# Side-chain substitutions in a minibinder against Tim13

The target is Tim13 from Aspergillus fumigatus, a subunit of the mitochondrial inner membrane import machinery. Its site is a long, mostly helical surface, with hydrophobic side chains interspersed among polar and charged ones and a loop at one end.

Target sequence: MAIWGSSSSNTASSGEADIKTHLMNQVRQEAAVTNARNLIGKVNEHCFEACIPNPGTSLSSAEHTCLSQCMEKYISFWNAVSRGYIARLANERKAYGGGALDASFVQSGESSL

The binder has 67 residues and meets this surface with two helices.

Starting binder sequence: MSSLSEKIRKLYFEVFYEQLSQKIERRLKALAEELENSDSEEEREEIEIEMELYETLYEVLEESFEQ

Backbone model:
């Protein structure tokens, strides 16, 4: 019978945990802004170049559809990165009691583009 | 750059904003419904983080359109 330990041995100083939590939330927010700017910049440049090789005076129906499909790919990418980040948080919460590395969201967004 | 090229880029930027914002808003609505129907505190917290990430994307989109 191996019951090792109280259910959570690292529920220590809440004051320090609160400060760390606030700092980690700030890092997460800044990383999300950085990734969002990169993604929207890529959408603007890539989808324009991919869908409008010969610019005219107005958008054709085909160009409009191409842009929509191109943007959908980038939204799907954002969704996948976000869910991957959340899955890692859930894993670390179970393993470490919530001491996650929030900077991992930034790395995932930059490396894939 | 020619003024035609800039007019076309401005027009495409407006379409990007309209289409991206609609897609993001749809995701936020779906997440809000999932949040209301969630029975688990862990699931609700995960949904709230996902909503926060989409809200950030939306705010940056608005920022980019203003410029």
């Amino acid at each position: 019978m191996a019951i090792w330990g109280s259910s959570s041995s690292n529920t220590a100083s809440s004051g320090e945990a609160d400060i760390k939590t606030h700092l980690m939330n700030q890092v997460r927010q800044e990383a999300a802004v950085t990734n969002a700017r990169n993604l929207i910049g890529k959408v603007n440049e890539h989808c324009f170049e991919a869908c409008i090789p010969n610019p005219g005076t107005s958008l054709s129906s085909a160009e409009h559809t191409c842009l929509s499909q191109c943007m959908e790919k980038y939204i799907s990418f954002w969704n996948a990165v976000s869910r991957g980040y959340i899955a890692r948080l859930a894993n670390e919460r179970k393993a470490y009691g919530g001491g996650a590395l929030d900077a991992s969201f930034v790395q995932s967004g930059e490396s894939s583009l | 750059m020619s003024s035609l090229s800039e007019k076309i880029r401005k027009l495409y930027f407006e379409v990007f904003y309209e289409q991206l914002s609609q897609k993001i808003e749809r995701r936020l609505k779906a997440l809000a419904e999932e949040l209301e129907n969630s029975d688990s505190e862990e699931e609700r917290e995960e949904i709230e983080i996902e909503m926060e990430l989409y809200e950030t994307l939306y705010e940056v989109l608005e920022e980019s359109f203003e410029q």

All structures and outcomes described here are computed from a structural model, so they are plausible predictions that no measurement has verified.

Binder helix 1 runs from the target's loop, around Pro55 and Leu59, past Phe48 and Met71 to Asn79. Helix 2 returns across target Ile86 and Trp78 toward Ala36 and Ile40. Each mutant is made from and compared with the current lead, the best design so far, which at first is the starting sequence. Substituted residues are always the binder's, and their contact partners are the target's.

1. Val15Leu + Glu52Val. Val15 rests against target Leu59 and His64, while Glu52 forms a salt bridge with Arg28. The prediction is essentially unchanged, and the starting design remains the current lead. Leu15 keeps the same partners, and Val52 trades the salt bridge for contact with Gln29, which suggests that this charge pair is dispensable.

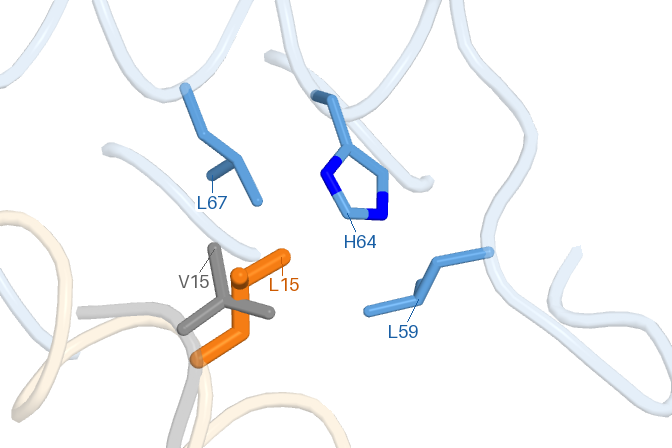
Val15Leu beside target Leu59, His64 and Leu67, with the old side chain in gray, the new one in orange and target residues in blue. Throughout, dashed lines are the polar contacts of just the one model drawn; the discussion ignores those that don't recur across predictions.

2. Val15Ala + Ser64Asp. Val15 meets target Leu59 and His64, and Ser64 only grazes Ile40. Neither a gain nor a loss is predicted, so the pair is dropped. Ala15 makes just glancing contacts, while Asp64 forms a salt bridge with Arg37. Either both changes matter little, or they offset each other.

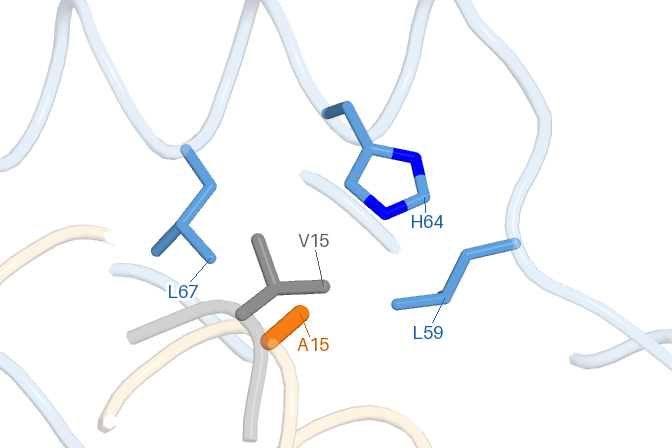
Val15Ala with target Leu59, His64 and Leu67.

3. Tyr12Phe + Phe13Leu. On helix 1, Tyr12 lies against target Phe48 and Ile52, and Phe13 against Asn44. This mutant is predicted to be level with the current lead, which stays. Phe12 retains both partners and adds Asn44 and Leu67, whereas Leu13 hardly reaches Asn44. The ring at position 12 probably matters more than its hydroxyl.

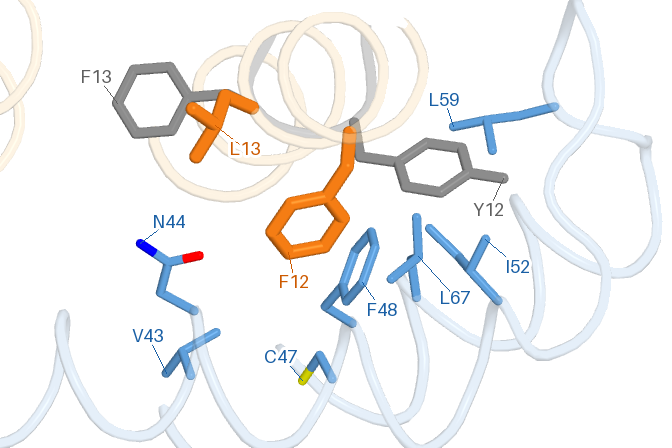
Tyr12Phe + Phe13Leu near target Asn44, Phe48, Ile52 and Leu67.

4. Ile8Leu + Leu57Trp + Ser64Ile. Ile8 touches Pro55 and Gly56 in the target's loop, Leu57 sits among Ala36, Ile40 and Trp78, and Ser64 skims Ile40. The result is a predicted loss, and nothing is kept. Leu8 contacts Phe48 and Pro55, Trp57 adds Leu39, and Ile64 settles against Ile40. Elsewhere, binder Leu20 loses target Met71, and binder Arg27 loses its hydrogen bond to Asn79. The bulky indole may disturb the fit of the helices, although its effect is not isolated.

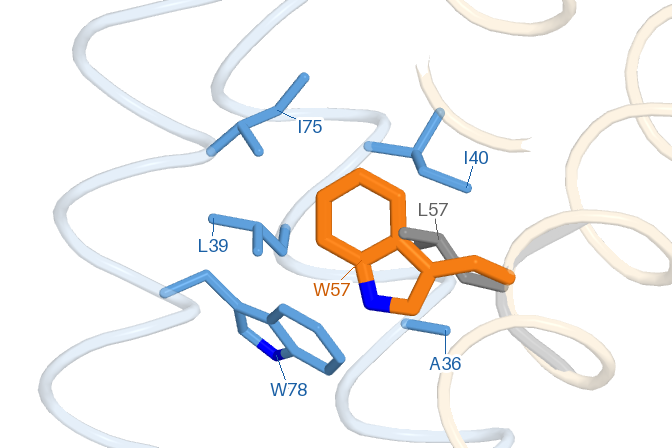
Leu57Trp among target Ala36, Leu39, Ile40 and Trp78.

5. Leu11Arg + Leu20Val + Glu45Gln. Leu11 contacts target Ser58 and Leu59, Leu20 contacts Met71 and Ile75, and Glu45 pairs with Arg93. The model predicts no real change, leaving the current lead in place. Arg11 keeps only Leu59, Val20 keeps only Met71, and Gln45 has no lasting partner. The surrendered contacts, including another salt bridge, seem to contribute little.

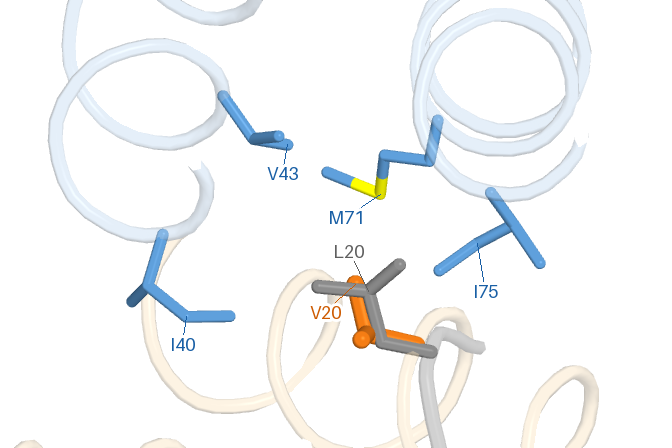
Leu20Val with target Ile40, Val43, Met71 and Ile75.

6. Arg27Thr + Ile49Gln. Arg27 hydrogen-bonds to target Asn79, and Ile49 leans on Ile86. A slight predicted loss follows, and the pair is set aside. Thr27 no longer engages the target, while Gln49 still meets Ile86. The shorter reach at 27 or the greater polarity at 49 could account for the small cost.

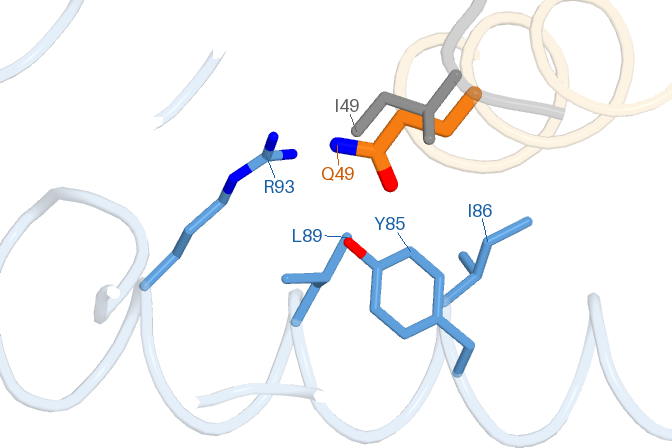
Ile49Gln near target Tyr85, Ile86, Leu89 and Arg93.

7. Val15Ala + Glu52Lys. Val15 sits by target Leu59 and His64, and Glu52 is paired with Arg28. The predicted outcome is neutral, and neither substitution is retained. Ala15 only brushes its neighbours, and Lys52 gives up the salt bridge for a faint contact with Gln29. Since even a charge reversal is tolerated, position 52 looks permissive, as does 15 among the aliphatic residues tried.

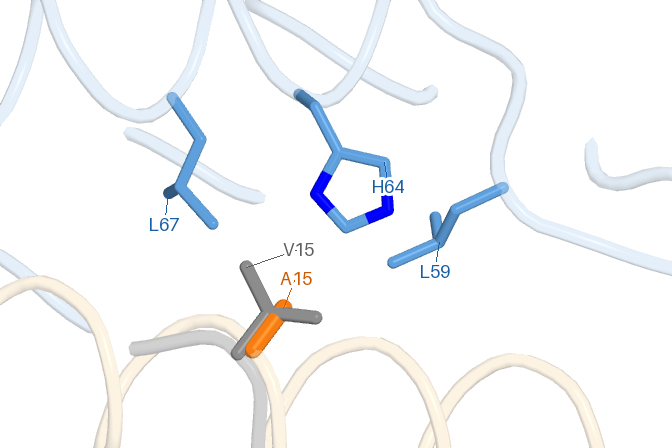
Val15Ala alongside target Leu59, His64 and Leu67.

8. Arg27Lys + Tyr54Trp. Both original residues hydrogen-bond to target Asn79, and Tyr54 also lies against that residue and Trp78. Together the substitutions give a predicted gain, and this mutant becomes the current lead. Lys27 preserves its hydrogen bond, though close to the like charge of Arg83. Trp54 gives up the tyrosine's hydrogen bond but covers Ile75 as well as Trp78 and Asn79. The broader ring plausibly buries more hydrophobic surface, but the two substitutions cannot be credited separately.

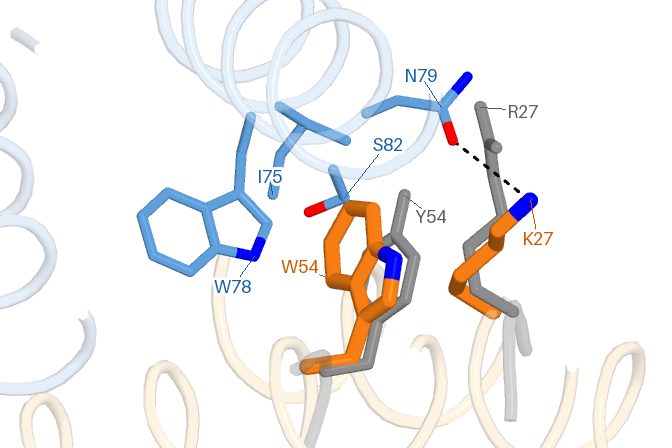
Arg27Lys + Tyr54Trp with target Ile75, Trp78, Asn79 and Ser82.

9. Ser5Glu + Leu11Asp. Ser5 has no regular partner, and in the current lead Leu11 touches target Ser58. With no appreciable change predicted, the mutant is not adopted. Glu5 stays free of the target, and Asp11 only grazes Thr57 and Leu59. Having accepted either charge, position 11 appears not to need a hydrophobic side chain.

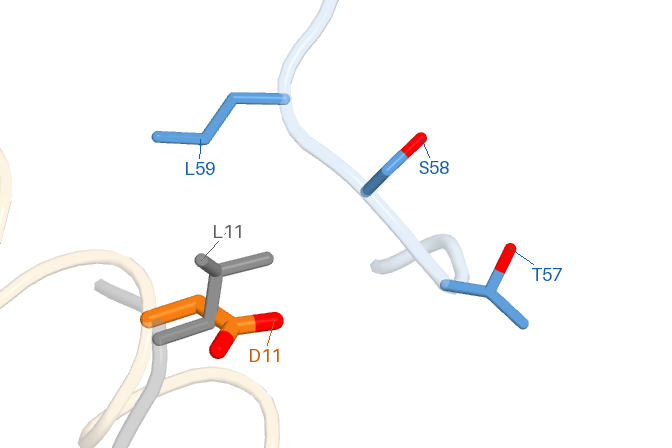
Leu11Asp beside target Thr57, Ser58 and Leu59.

10. Tyr12Phe + Trp54His + Val60Asn. Tyr12 meets target Phe48 and Ile52, Trp54 covers Ile75, Trp78 and Asn79, and Val60 contacts Ala36, Arg37 and Ile40. The predicted loss is large, and the current lead stands. Phe12 touches Asn44, Cys47, Phe48 and Leu67. His54 hydrogen-bonds to Asn79 but loses Ile75, while Asn60 hydrogen-bonds to Arg37 but loses Ile40. Because Phe12 was tolerated in mutant 3, suspicion falls on the helix 2 changes. Polar groups must shed water to enter an interface, and their new hydrogen bonds probably fail to repay the lost hydrophobic contact.

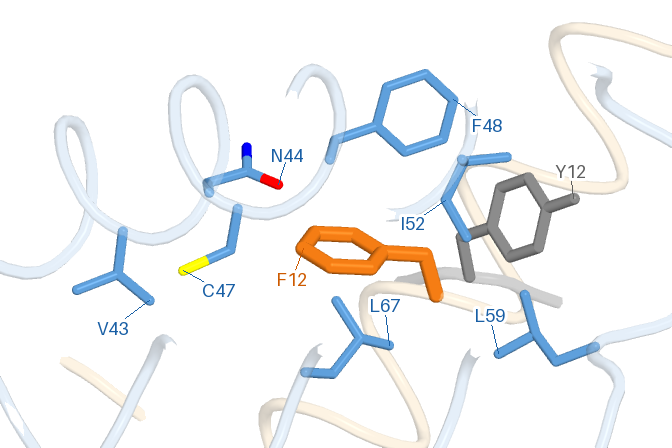
Tyr12Phe among target Asn44, Cys47, Phe48, Ile52 and Leu67.

11. Leu11Asp + Leu20Met + Ile49Gln. Leu11 touches target Ser58, and Leu20 touches Met71 and Ile75. Ile49, in the current lead, contacts Arg28, Tyr85, Ile86 and Leu89. The combination brings a predicted gain, and all three are carried forward. Asp11 meets Leu59, Gln49 retains only Ile86, and Met20 extends to Val43 while holding both earlier partners. Asp11 previously appeared in a neutral mutant and Gln49 in a slight loss, so the long, flexible methionine is the likeliest contributor, though it is never tested alone.

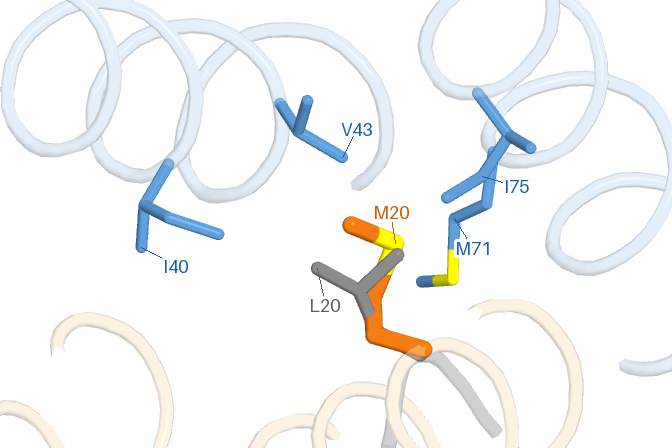
Leu20Met with target Ile40, Val43, Met71 and Ile75.

12. Ile8His + Leu57Trp. Ile8 now lies against target Pro55, Ser58 and Leu59, and Leu57 against Ala36, Leu39, Ile40 and Trp78. A large predicted loss rules this pair out. His8 hydrogen-bonds to the backbone of Gly56 and Thr57 but leaves Ser58 and Leu59, and Trp57 adds Ile75. Meanwhile binder Tyr12 loses its packing against Asn44 and Ile52. Crowding by Trp57 would fit both this result and mutant 4, but both also replace Ile8, so either position could be responsible.

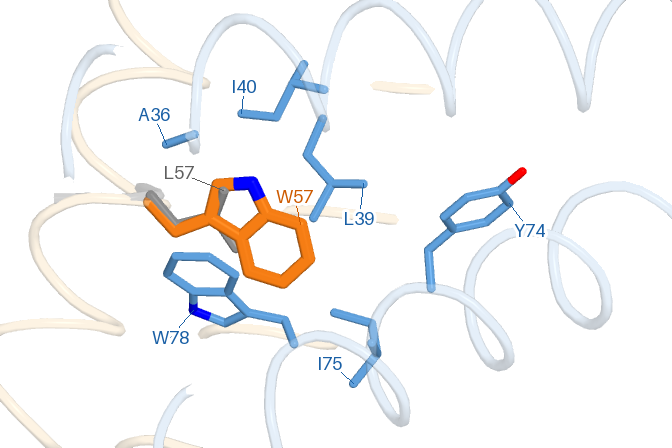
Leu57Trp near target Ala36, Leu39, Ile40, Ile75 and Trp78.

13. Glu41Ser + Glu50Ile + Phe65Arg. Of these, only Glu50 consistently touches the target, at Arg83. There is a slight predicted gain, enough to make this the current lead. Ile50 contacts both Arg83 and Ile86, while Ser41 and Arg65 remain off the interface. Binder Glu34 also acquires a salt bridge with Arg83. The added nonpolar contact and the new charge pair may each help a little.

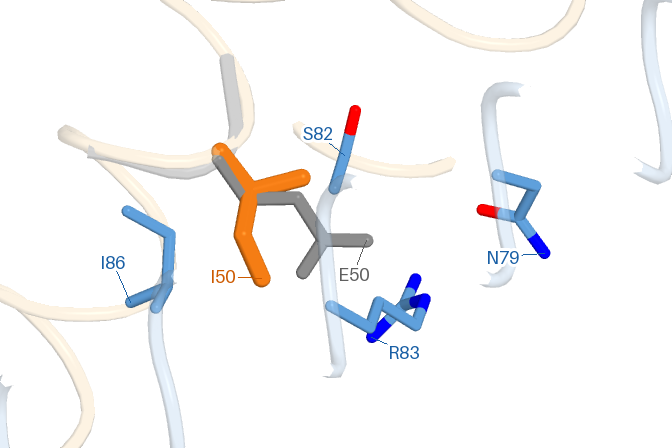
Glu50Ile beside target Asn79, Ser82, Arg83 and Ile86.

14. Ile8Trp + Val60Lys. Ile8 rests on target Pro55, Ser58 and Leu59, and Val60 on Ala36, Arg37 and Ile40. This mutant shows a predicted loss and is discarded. Trp8 spreads over Phe48, Ile52, Pro55, Gly56 and Leu59 and hydrogen-bonds to the Gly56 backbone, but binder Leu4, Lys7 and Asp11 lose loop contacts. Lys60 leaves Ile40 and brings a positive charge near Arg37. Repulsion there, displacement at the loop, or both may outweigh the tryptophan's wider reach.

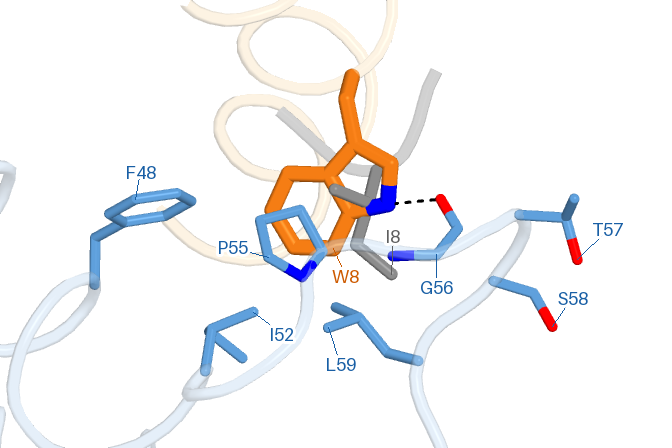
Ile8Trp with target Phe48, Ile52, Pro55, Gly56 and Leu59.

15. Lys27Ser + Asp39Ser. Lys27 lies along target Ile75 and Asn79, whereas Asp39, in the binder's loop, has no stable partner. The prediction hardly moves, so the current lead is retained. Ser27 just skims Ile75, and Ser39 remains unengaged. Binder Arg26 gains a salt bridge with Glu72, which may compensate, but a long side chain at 27 seems unnecessary in this background.

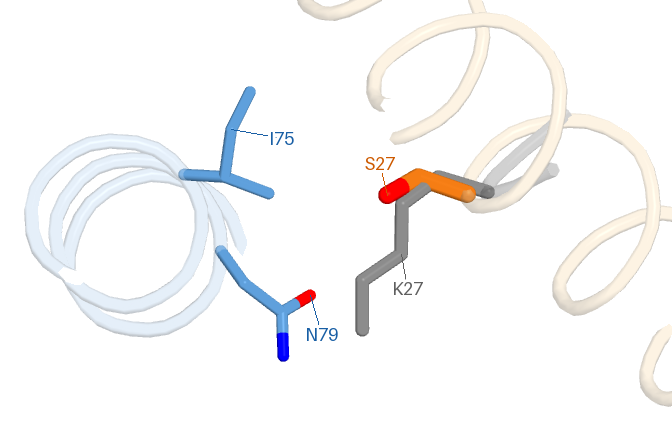
Lys27Ser beside target Ile75 and Asn79.

16. Phe13Leu + Gln49Met. Phe13 contacts target Asn44, and Gln49 contacts Ile86. A slight predicted gain carries both substitutions into the current lead. Leu13 makes only a light contact with Asn44, and Met49 keeps Ile86. Methionine may suit that nonpolar neighbour better than glutamine does, but the contacts themselves do not explain the gain.

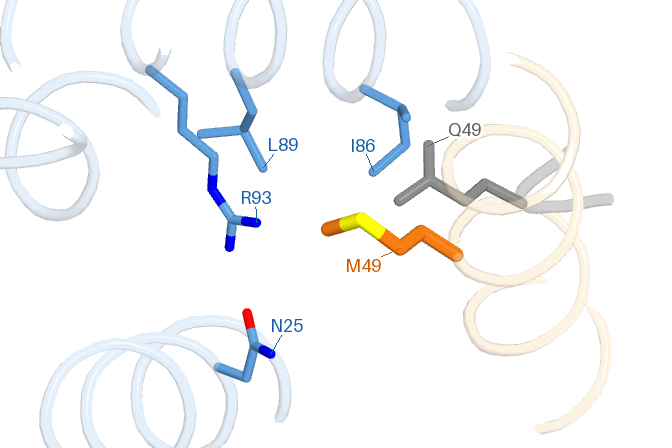
Gln49Met near target Asn25, Ile86, Leu89 and Arg93.

17. Phe16Ser + Glu48His. Phe16 nestles among target Ile40, Val43, Asn44 and Met71, while Glu48 has no persistent partner. The model predicts a loss, and neither change is kept. Ser16 offers only a hydrogen bond to Asn44, His48 stays unengaged, and contacts shift along the start of helix 1. Removing the phenyl ring probably leaves a hydrophobic space that serine cannot fill.

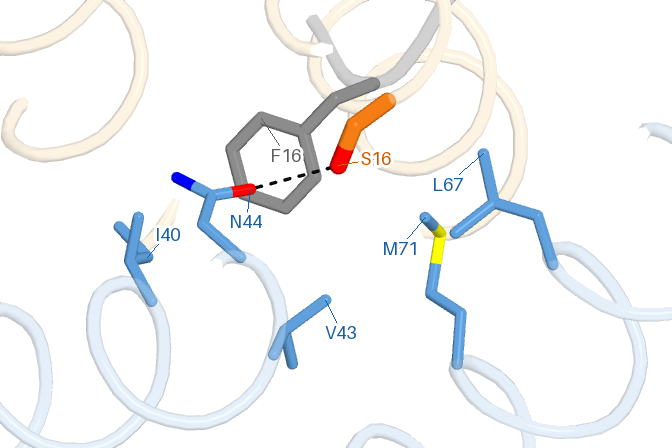
Phe16Ser among target Ile40, Val43, Asn44 and Met71.

18. Tyr58Phe + Leu61Gly. Tyr58 makes no sustained contact, and Leu61 touches target Ile40. The predicted effect is negligible, and the current lead is unchanged. Phe58 likewise finds no partner, and Gly61 scarcely reaches Ile40. Although glycine usually weakens a helix, it may be tolerated here because it lies near the chain's end and other binder residues also cover Ile40.

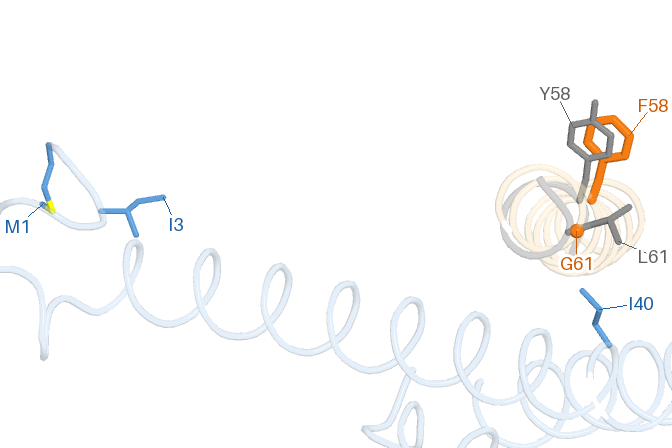
Tyr58Phe + Leu61Gly with target Met1, Ile3 and Ile40.

The best design overall is mutant 16, which shows a large predicted gain over the start and a confidently modelled interface. Relative to the starting sequence, it carries Leu11Asp + Phe13Leu + Leu20Met + Arg27Lys + Glu41Ser + Ile49Met + Glu50Ile + Tyr54Trp + Phe65Arg.

Final binder sequence: MSSLSEKIRKDYLEVFYEQMSQKIERKLKALAEELENSDSSEEREEIEMIMELWETLYEVLEESREQ

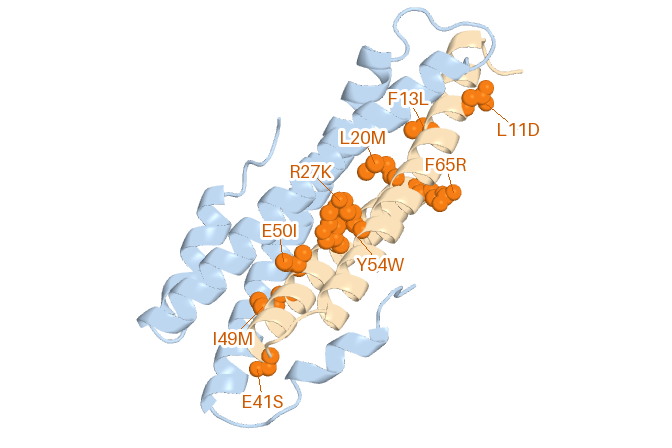
The final complex, with the target in pale blue, the binder in pale orange and the side chains that differ from the start as orange spheres.

Against this target, the predictions favor a continuous hydrophobic face across both binder helices, though the preferences at single positions are inferred from grouped substitutions. On helix 1, they favor isoleucine at 8 against the target's loop, an aromatic ring at 12 by target Phe48, and phenylalanine at 16 with methionine at 20 over target Val43 and Met71. On helix 2, they favor nonpolar residues at 49 and 50 around target Ile86, tryptophan at 54 across target Ile75 and Trp78, and modest aliphatic residues at 57 and 60 by target Ala36 and Ile40.

Binder positions 11, 13, 15, 52 and 61 appear forgiving, and individual salt bridges seem to count for little. The predictions disfavor small or polar replacements at 16 and 54, asparagine or lysine at 60 beside target Arg37, and combinations that replace Ile8 or put tryptophan at 57. Where a new hydrogen bond comes at the expense of well-fitted hydrophobic contact, they favor keeping the hydrophobic contact.